The target is an HPt domain-containing protein from the bacterial candidate phyla, and the sequence used here may be just one domain of it. Its binding site was largely helical, a hydrophobic patch bordered by acidic residues, arginines and histidines.

Target sequence: MTPRDGQLDESPVRMSLALGRVDGDKDLLEELVHTFQEDLSERVAALTAAIRRGDDQETFHAAHSLRGPLGILCAEKALALAEELETLGRAGRLGGAAAVGEAFEREMTKVAAFLSSFDWKSL

Starting design, a 78-residue minibinder: DRRERARRLYRLFLDYVARVLRYLPPVPNERSAALARKILWVFRFYVSDDDDEHVTLEDLEKAMRIFSRLVDRFLRRR

Modelled complex:
Amino acid sequence: MTPRDGQLDESPVRMSLALGRVDGDKDLLEELVHTFQEDLSERVAALTAAIRRGDDQETFHAAHSLRGPLGILCAEKALALAEELETLGRAGRLGGAAAVGEAFEREMTKVAAFLSSFDWKSL
Amino acid sequence: DRRERARRLYRLFLDYVARVLRYLPPVPNERSAALARKILWVFRFYVSDDDDEHVTLEDLEKAMRIFSRLVDRFLRRR
């Protein structure tokens, strides 16, 4: 069985849709992506560490702050996971957040790899 | 850094954005509308549009840097 037929919808970032959100301004989009890449791993690590130590407030804050970048980049799976973590942090219900945090970390690894290998000339 | 400093800088940034938008022509044209839309997306990228208490200084500094470039490009083109 080949994985090719399902892979178009499984991209961690929908860059052509993101380009539409900035009115086709490739230079702006590239700059936004680069500023996100500068601290992406630190932000993911901070969120997962907050979940591990049961810090509701920091889990909420760290997850909430990722909504903007993930939304503009049309990183829909990562965004949904961040929103779930935001909800759990706001409600103080981190007892079930470990599995969601692990899924988020895996998805963000895919996002990071996609962004770092993305060919800006293709856009 | 401290949330109190981030909250103050966020309010100054909103003030600056409001001043720039007031500088745009009162009758919208496509160039001014495009700038306004890009400013909005930079704002949404770094700053939650519904909660100023969770803004970081680092995100605001990045947003202000990009915003300044957008304004510079707009002003250079007349």

The binder's second and third helices covered target Leu28, Leu32, Phe36, Pro69 and Ile72, with salt bridges around the edge, while the loop between them met target Phe60, His61 and His64. All structures, and every judgment of whether a change strengthened, weakened or preserved binding, were computed rather than measured.

## Trial 1: R69H

Binder Arg69, in helix 3, lay against target Glu31 and formed a salt bridge with it. Scoring R69H suggested essentially unchanged binding, and the starting design remained the current lead. Histidine hydrogen-bonded to Glu31, while binder Arg65 gained a salt bridge to target Glu38. Together these may have offset the lost charge pair.

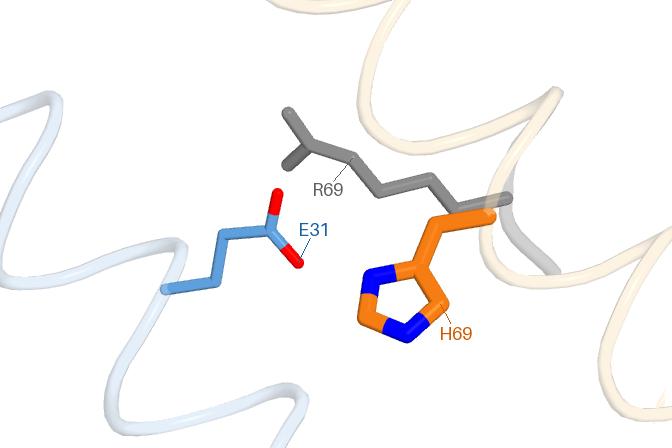
R69H beside target Glu31, with the old side chain in gray, the new one in orange and the target in blue. In every panel, a dashed line is a polar contact in that particular model; only those that persist from model to model count as bonds in the text.

## Trial 2: F45L

F45L changed the binder's helix 2 phenylalanine, which nestled among target Leu32, Phe36, Pro69 and Ile72. The substitution reduced predicted affinity and was dropped. The variant could not be placed reliably on the target, so its contacts were unknown, but the smaller leucine plausibly covered less of this hydrophobic patch.

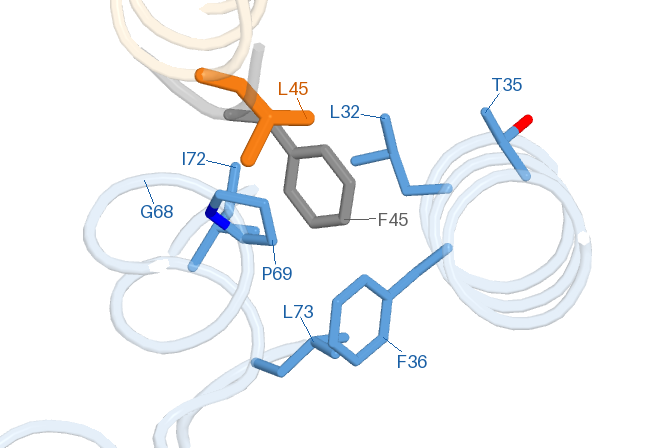
F45L among target residues including Leu32, Phe36, Pro69 and Ile72.

## Trial 3: T56R

Thr56, in the binder loop preceding helix 3, had no lasting contact with the target. The T56R variant was predicted to bind much more strongly and became the current lead. Arginine formed a salt bridge with target Asp39 and rested against target Arg43 and Ser65. Its reach and charge apparently added enough to outweigh any repulsion from Arg43.

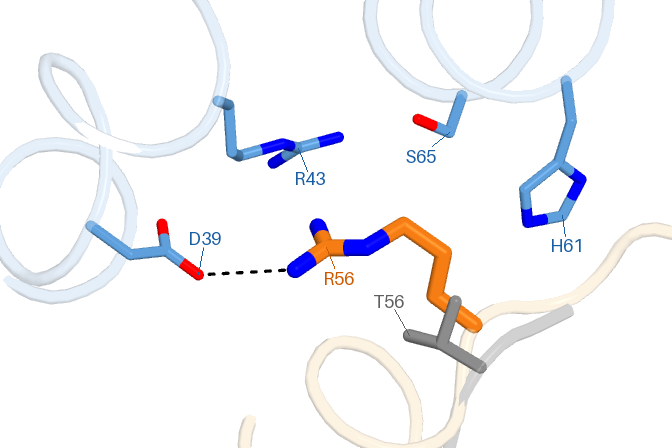
T56R with target Asp39, Arg43, His61 and Ser65.

## Trial 4: E58Q, D59N and R69E

Three changes fell in binder helix 3. Glu58 had no steady partner, while Asp59 and Arg69 formed salt bridges with target Arg43 and Glu31, respectively. Scoring the combination suggested much poorer binding, and it was discarded.

Gln58 and Asn59 only grazed the target, Glu69 had no stable contact, and the binder loop lost packing against target Phe60 and His64. Binder Arg65 took over the pairing with Glu31. Losing both original salt bridges probably mattered, although no single change could be blamed.

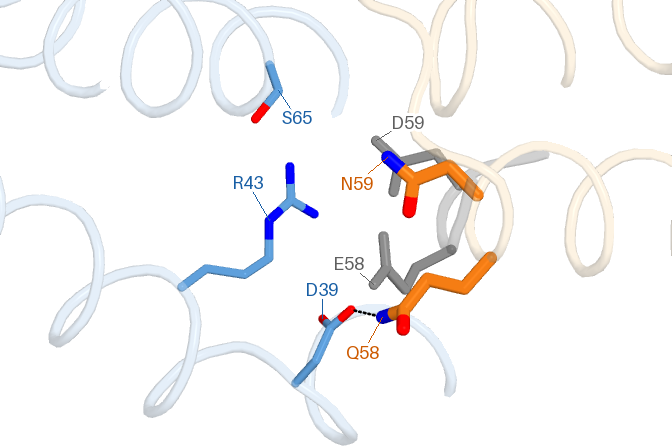
D59N and E58Q near target Asp39, Arg43 and Ser65.

## Trial 5: F45I

In the current lead, binder Phe45 touched target Leu32, Phe36, Pro69, Ile72 and Leu73. The F45I substitution sharply reduced predicted affinity and was not kept. Isoleucine reached target Gly68 but lost Phe36 and Leu73, and neighboring binder Tyr46 lost its hold on target Leu32 and Thr35. As with leucine, a smaller aliphatic side chain seemed unable to replace the broad phenyl ring.

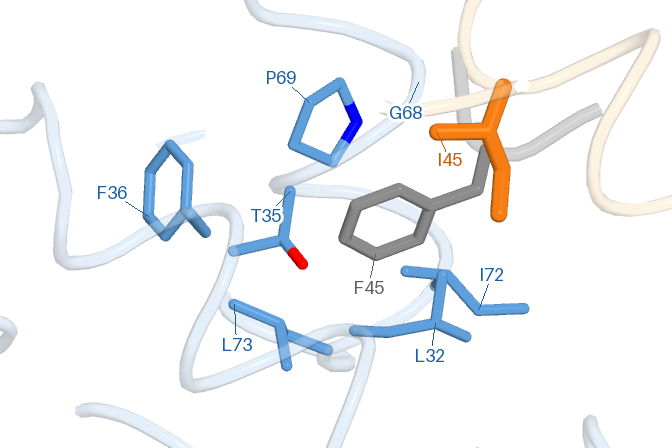
F45I among target residues including Leu32, Phe36, Gly68 and Leu73.

## Trial 6: R56E

R56E reversed the charge of the binder loop arginine that paired with target Asp39 and lay against Arg43 and Ser65. The variant was expected to bind far less strongly, so arginine stayed. Glutamate found no steady partner, and losses elsewhere included the salt bridge from binder Asp59 to target Arg43. Repulsion from Asp39 may have unsettled the region.

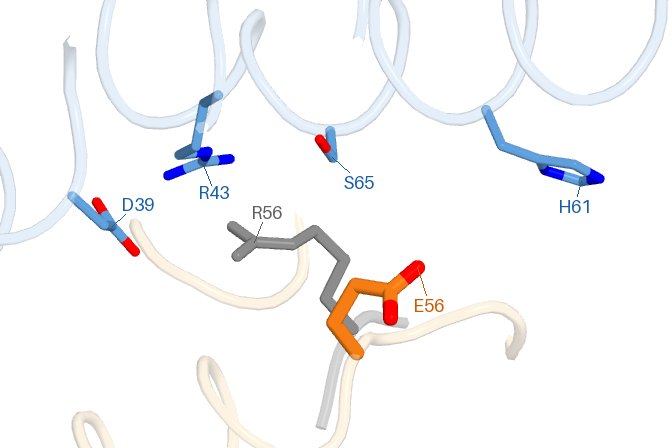
R56E with target Asp39, Arg43, His61 and Ser65.

## Trial 7: K38F, D49R and R69N

Binder Lys38, in helix 2, paired with target Asp25 and touched Leu28. The binder's loop residue Asp49 leaned on target His64, and its Arg69 paired with target Glu31. Modelling the three changes suggested much poorer binding, and none was carried forward. No dependable bound arrangement emerged, so contacts could not explain the result, though removing two charges that faced target acids was a plausible cost.

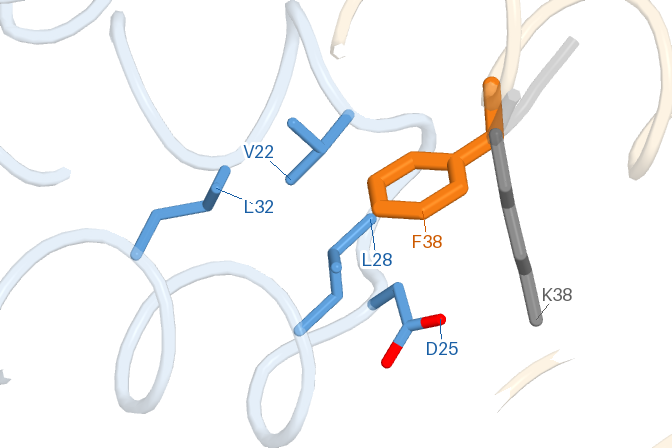
K38F laid onto the earlier design's pose, near target Val22, Asp25, Leu28 and Leu32.

## Trial 8: W41D, F45Y and I66V

Binder Trp41, in helix 2, covered target Arg21, Val22 and Asp23 and hydrogen-bonded to the Arg21 backbone. Binder Phe45 occupied the hydrophobic patch, and Ile66, in helix 3, touched target Glu31 and Leu32. Together the substitutions greatly reduced predicted affinity and were rejected. The modelled complex was too uncertain to read. Each change made a packing residue smaller or more polar, but their effects could not be separated.

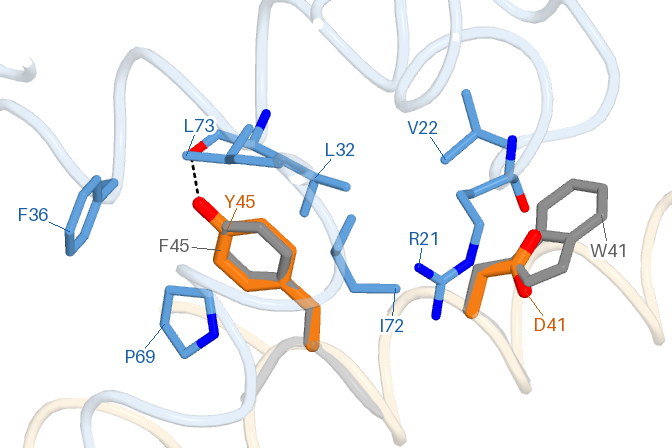
F45Y and W41D with target residues including Arg21, Val22, Phe36 and Ile72.

## Trial 9: K62I

Binder Lys62, in helix 3, lay along target Thr35, hydrogen-bonded to its backbone and formed a salt bridge with target Asp39. The K62I variant was predicted to bind less strongly and was set aside. Isoleucine still touched Thr35 but made neither polar interaction, and binder Phe45 lost contact with target Leu73. Lysine's charged tip therefore seemed to supply something that packing alone could not.

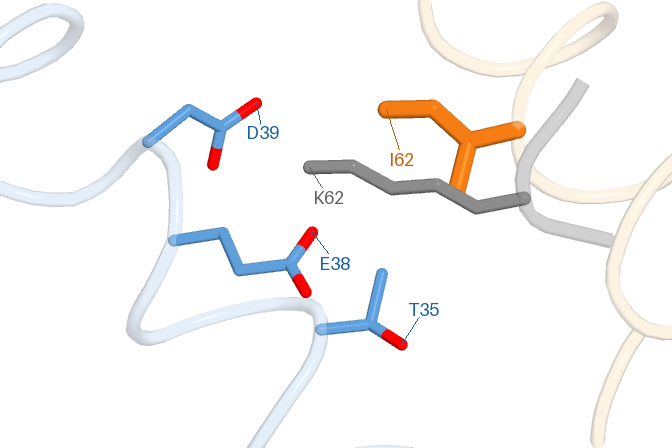
K62I beside target Thr35, Glu38 and Asp39.

## Trial 10: R56N

R56N put a short, neutral amide in place of the binder arginine contacting target Asp39, Arg43 and Ser65. Scoring it suggested poorer binding, and the current lead stood. Asparagine made no persistent contact, and binder His54 lost its packing against target His64. The predicted penalty was milder than for glutamate, consistent with a position that favored a long, positive side chain and disfavored a negative one.

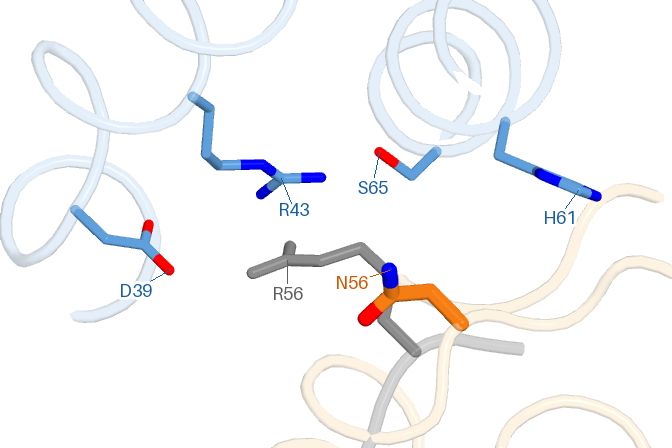
R56N with target Asp39, Arg43, His61 and Ser65.

## Trial 11: D59Q

Binder Asp59, early in helix 3, formed a salt bridge with target Arg43. The D59Q substitution lowered computed affinity and was not adopted. Glutamine hydrogen-bonded to target Asp39 and Arg43, while the binder loop lost packing against target Phe60 and His64. Neutral hydrogen bonds probably did not repay the lost charge pair, and the longer side chain may have disturbed the loop.

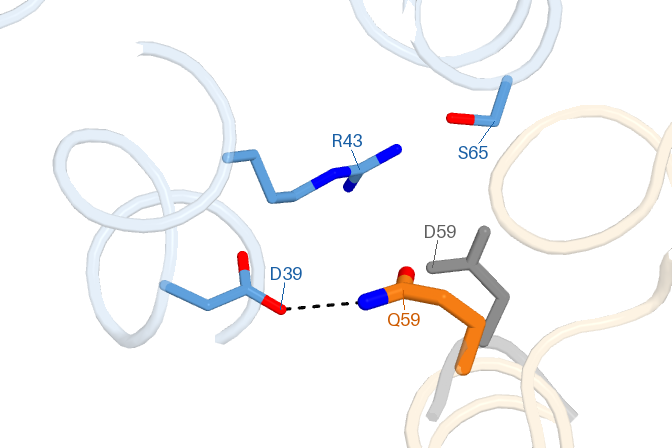
D59Q near target Asp39, Arg43 and Ser65.

## Trial 12: D59E

D59E lengthened the binder's acidic partner for target Arg43 by one methylene group. The variant was predicted to bind far less strongly, so aspartate was retained. Glutamate kept the salt bridge but came close to the like-charged target Asp39. Binder Arg56 also stopped packing against Arg43, and binder His54 against target His64. The position appeared to need an acid short enough to engage Arg43 without crowding Asp39.

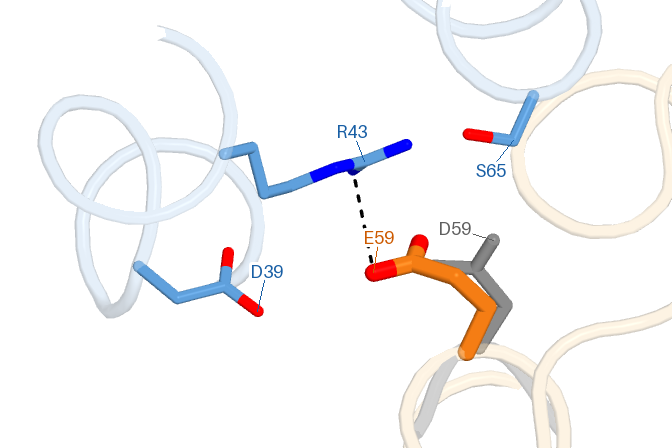
D59E near target Asp39, Arg43 and Ser65.

## Trial 13: H54L

His54, in the binder loop, rested on target Phe60 and His64. Scoring H54L suggested better binding, and it joined T56R in the current lead. Leucine kept both contacts and added a backbone hydrogen bond with target His61. Elsewhere, binder Arg73 gained a salt bridge to target Glu31, while binder Lys38 and Ser48 lost some packing. A nonpolar side chain may have seated the loop better on this aromatic surface.

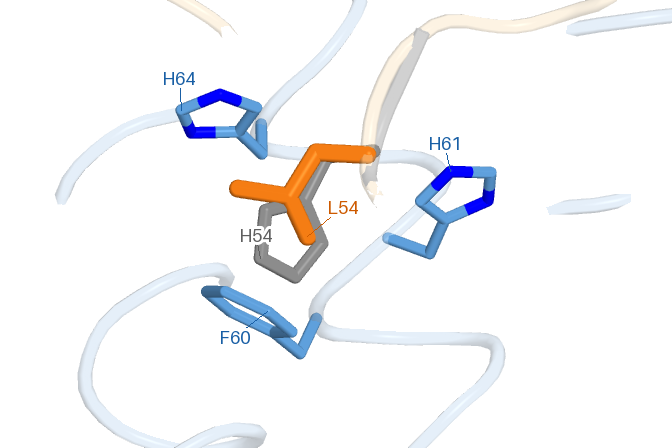
H54L against target Phe60, His61 and His64.

## Trial 14: W41N, S48G and M64F

Binder Trp41 now lay against target Arg21, Val22 and Leu28. Neither Ser48 in the binder loop nor Met64 in helix 3 touched the target consistently. The substitutions greatly enhanced predicted affinity, and all three entered the current lead.

Asn41 touched Val22 and hydrogen-bonded to target Asp23. Binder Arg37 also packed against Asp23, and binder Arg44 gained a hydrogen bond to the Arg21 backbone. Gly48 and Phe64 made no steady target contact, but might have altered the loop's shape or the binder's internal packing. The new polar contacts may have helped, although no change was tested alone.

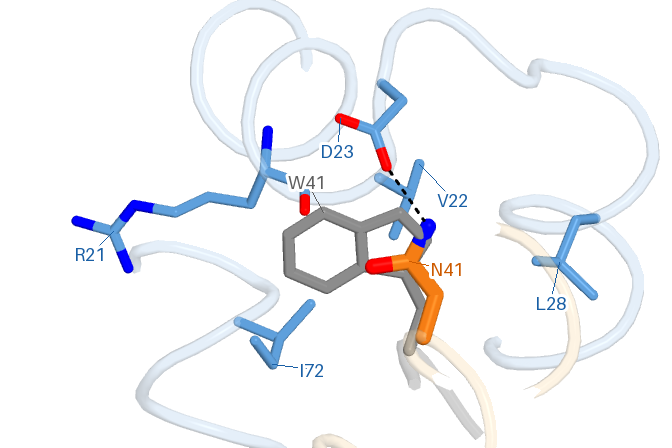
W41N with target Arg21, Val22, Asp23, Leu28 and Ile72.

## Trial 15: D1S

Asp1, at the binder's N-terminus, had no regular contact with the target. The D1S variant was expected to bind about as strongly, and the current lead was left unchanged. Serine found no partner either, which probably explained why the lost charge made little difference.

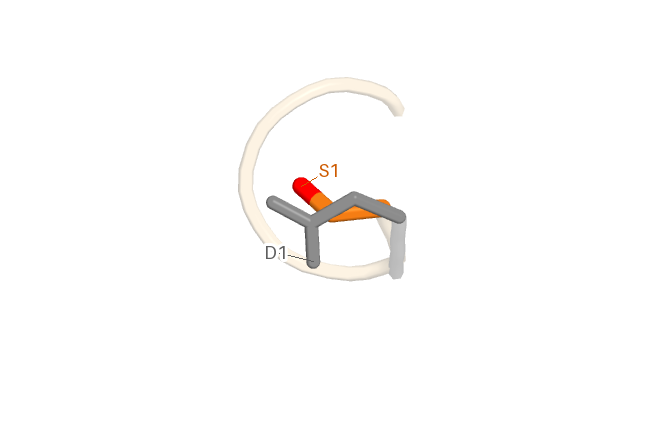
D1S, with no target residue close enough to be drawn.

## Trial 16: V42L, R56F and K62V

Binder Val42, in helix 2, only brushed target Leu28 and Leu32, while binder Arg56 and Lys62 both formed salt bridges with target Asp39. Scoring these changes suggested much poorer binding, and they were discarded. The binder sat differently, with Leu42 against target Ile72 and neither Phe56 nor Val62 in steady contact. Removing both partners of Asp39 was a likely cause, given the earlier single changes, but the part played by V42L was unresolved.

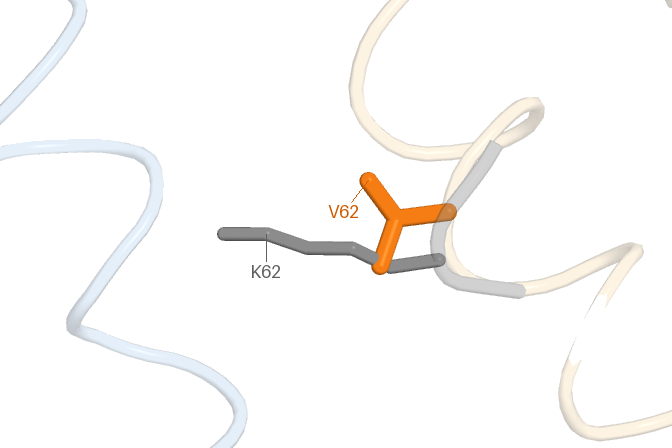
K62V with the old binder laid onto the new pose and no target residue close enough to be drawn.

## Trial 17: K38H, D50Q and R65V

Binder Lys38 paired with target Asp25 and touched Leu28. Asp50, in the binder loop, hydrogen-bonded to target His64, and binder Arg65, in helix 3, paired with target Glu38. The substitutions strongly reduced computed affinity and were not kept.

His38 hydrogen-bonded to Asp25 and still touched Leu28, Gln50 merely packed against His64, and Val65 had no lasting contact. Binder Arg37 and Arg73 gained salt bridges to target Asp23 and Asp25, respectively, apparently without making up for those lost. The individual costs remained unknown.

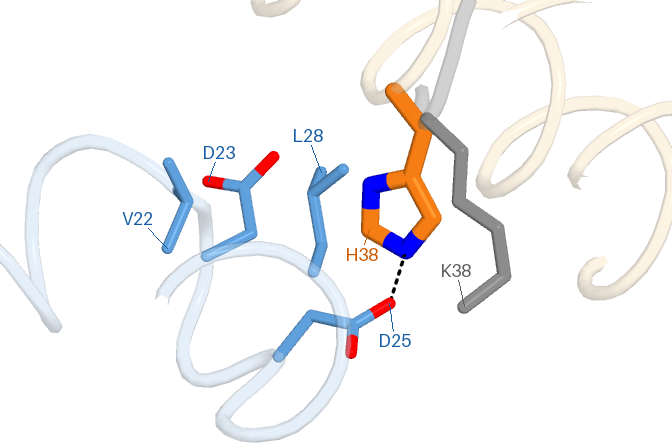
K38H near target Val22, Asp23, Asp25 and Leu28.

## Trial 18: Y46L

Binder Tyr46, in helix 2, lay against target Leu32 and hydrogen-bonded to target Thr35 and the Phe36 backbone. The Y46L variant was predicted to bind much less strongly, so tyrosine stayed. Leucine scarcely reached Thr35, and the contacts of binder Arg37 and Asn41 rearranged. Tyrosine probably suited this spot because it combined a ring for packing with a hydroxyl for hydrogen bonding.

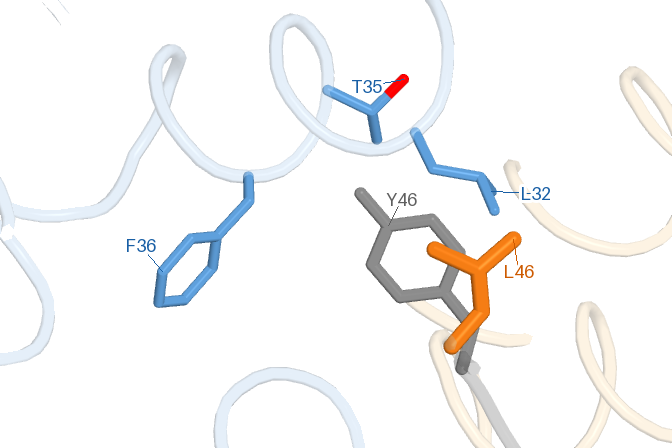
Y46L beside target Leu32, Thr35 and Phe36.

## Trial 19: I66Y

Binder Ile66, in helix 3, fitted against target Glu31, Leu32 and Thr35. Scoring I66Y suggested far poorer binding, and the change was rejected. Tyrosine touched target Leu28 and Glu31 instead. Binder Phe45 lost target Leu73, and binder Tyr46 lost its hydrogen bond to target Phe36, suggesting that the bulkier side chain disturbed the central packing.

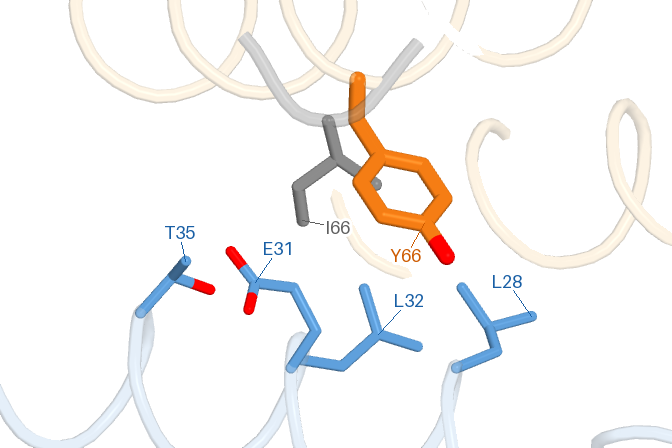
I66Y with target Leu28, Glu31, Leu32 and Thr35.

## The resulting design

The best design overall carried W41N, S48G, H54L, T56R and M64F. It was predicted to bind far more strongly than the starting design, and its interface was modelled with confidence.

Final sequence: DRRERARRLYRLFLDYVARVLRYLPPVPNERSAALARKILNVFRFYVGDDDDELVRLEDLEKAFRIFSRLVDRFLRRR

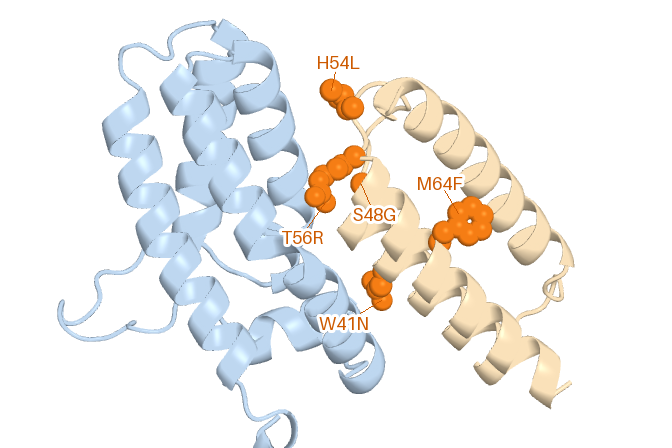
The whole final complex, with the target in pale blue, the binder in pale orange and side chains that differ from the start as orange spheres.

## What the target wants from a binder

The predictions favored a center of binder Phe45, Tyr46 and Ile66 around target Leu32: a phenyl ring spanning the hydrophobic patch, a hydrogen-bonding aromatic beside it and a compact hydrophobe. Smaller aliphatic residues at 45 or 46, and tyrosine at 66, were disfavored.

Around target Asp39 and Arg43, they favored long, positive side chains at binder positions 56 and 62 and a short acid at 59, where even glutamate was costly. Leucine was preferred to histidine at binder position 54, against target Phe60. Binder Asn41, Gly48 and Phe64 were supported only as a set.

Along the target's acidic rim, binder Arg69 tolerated histidine, but combinations that removed binder Lys38, Arg65 or Arg69 fared poorly, without isolating those residues. Overall, the predictions favored keeping this edge of the binder positive, and avoiding both the loss of Asp39's basic partners and any acid reaching close to that target residue.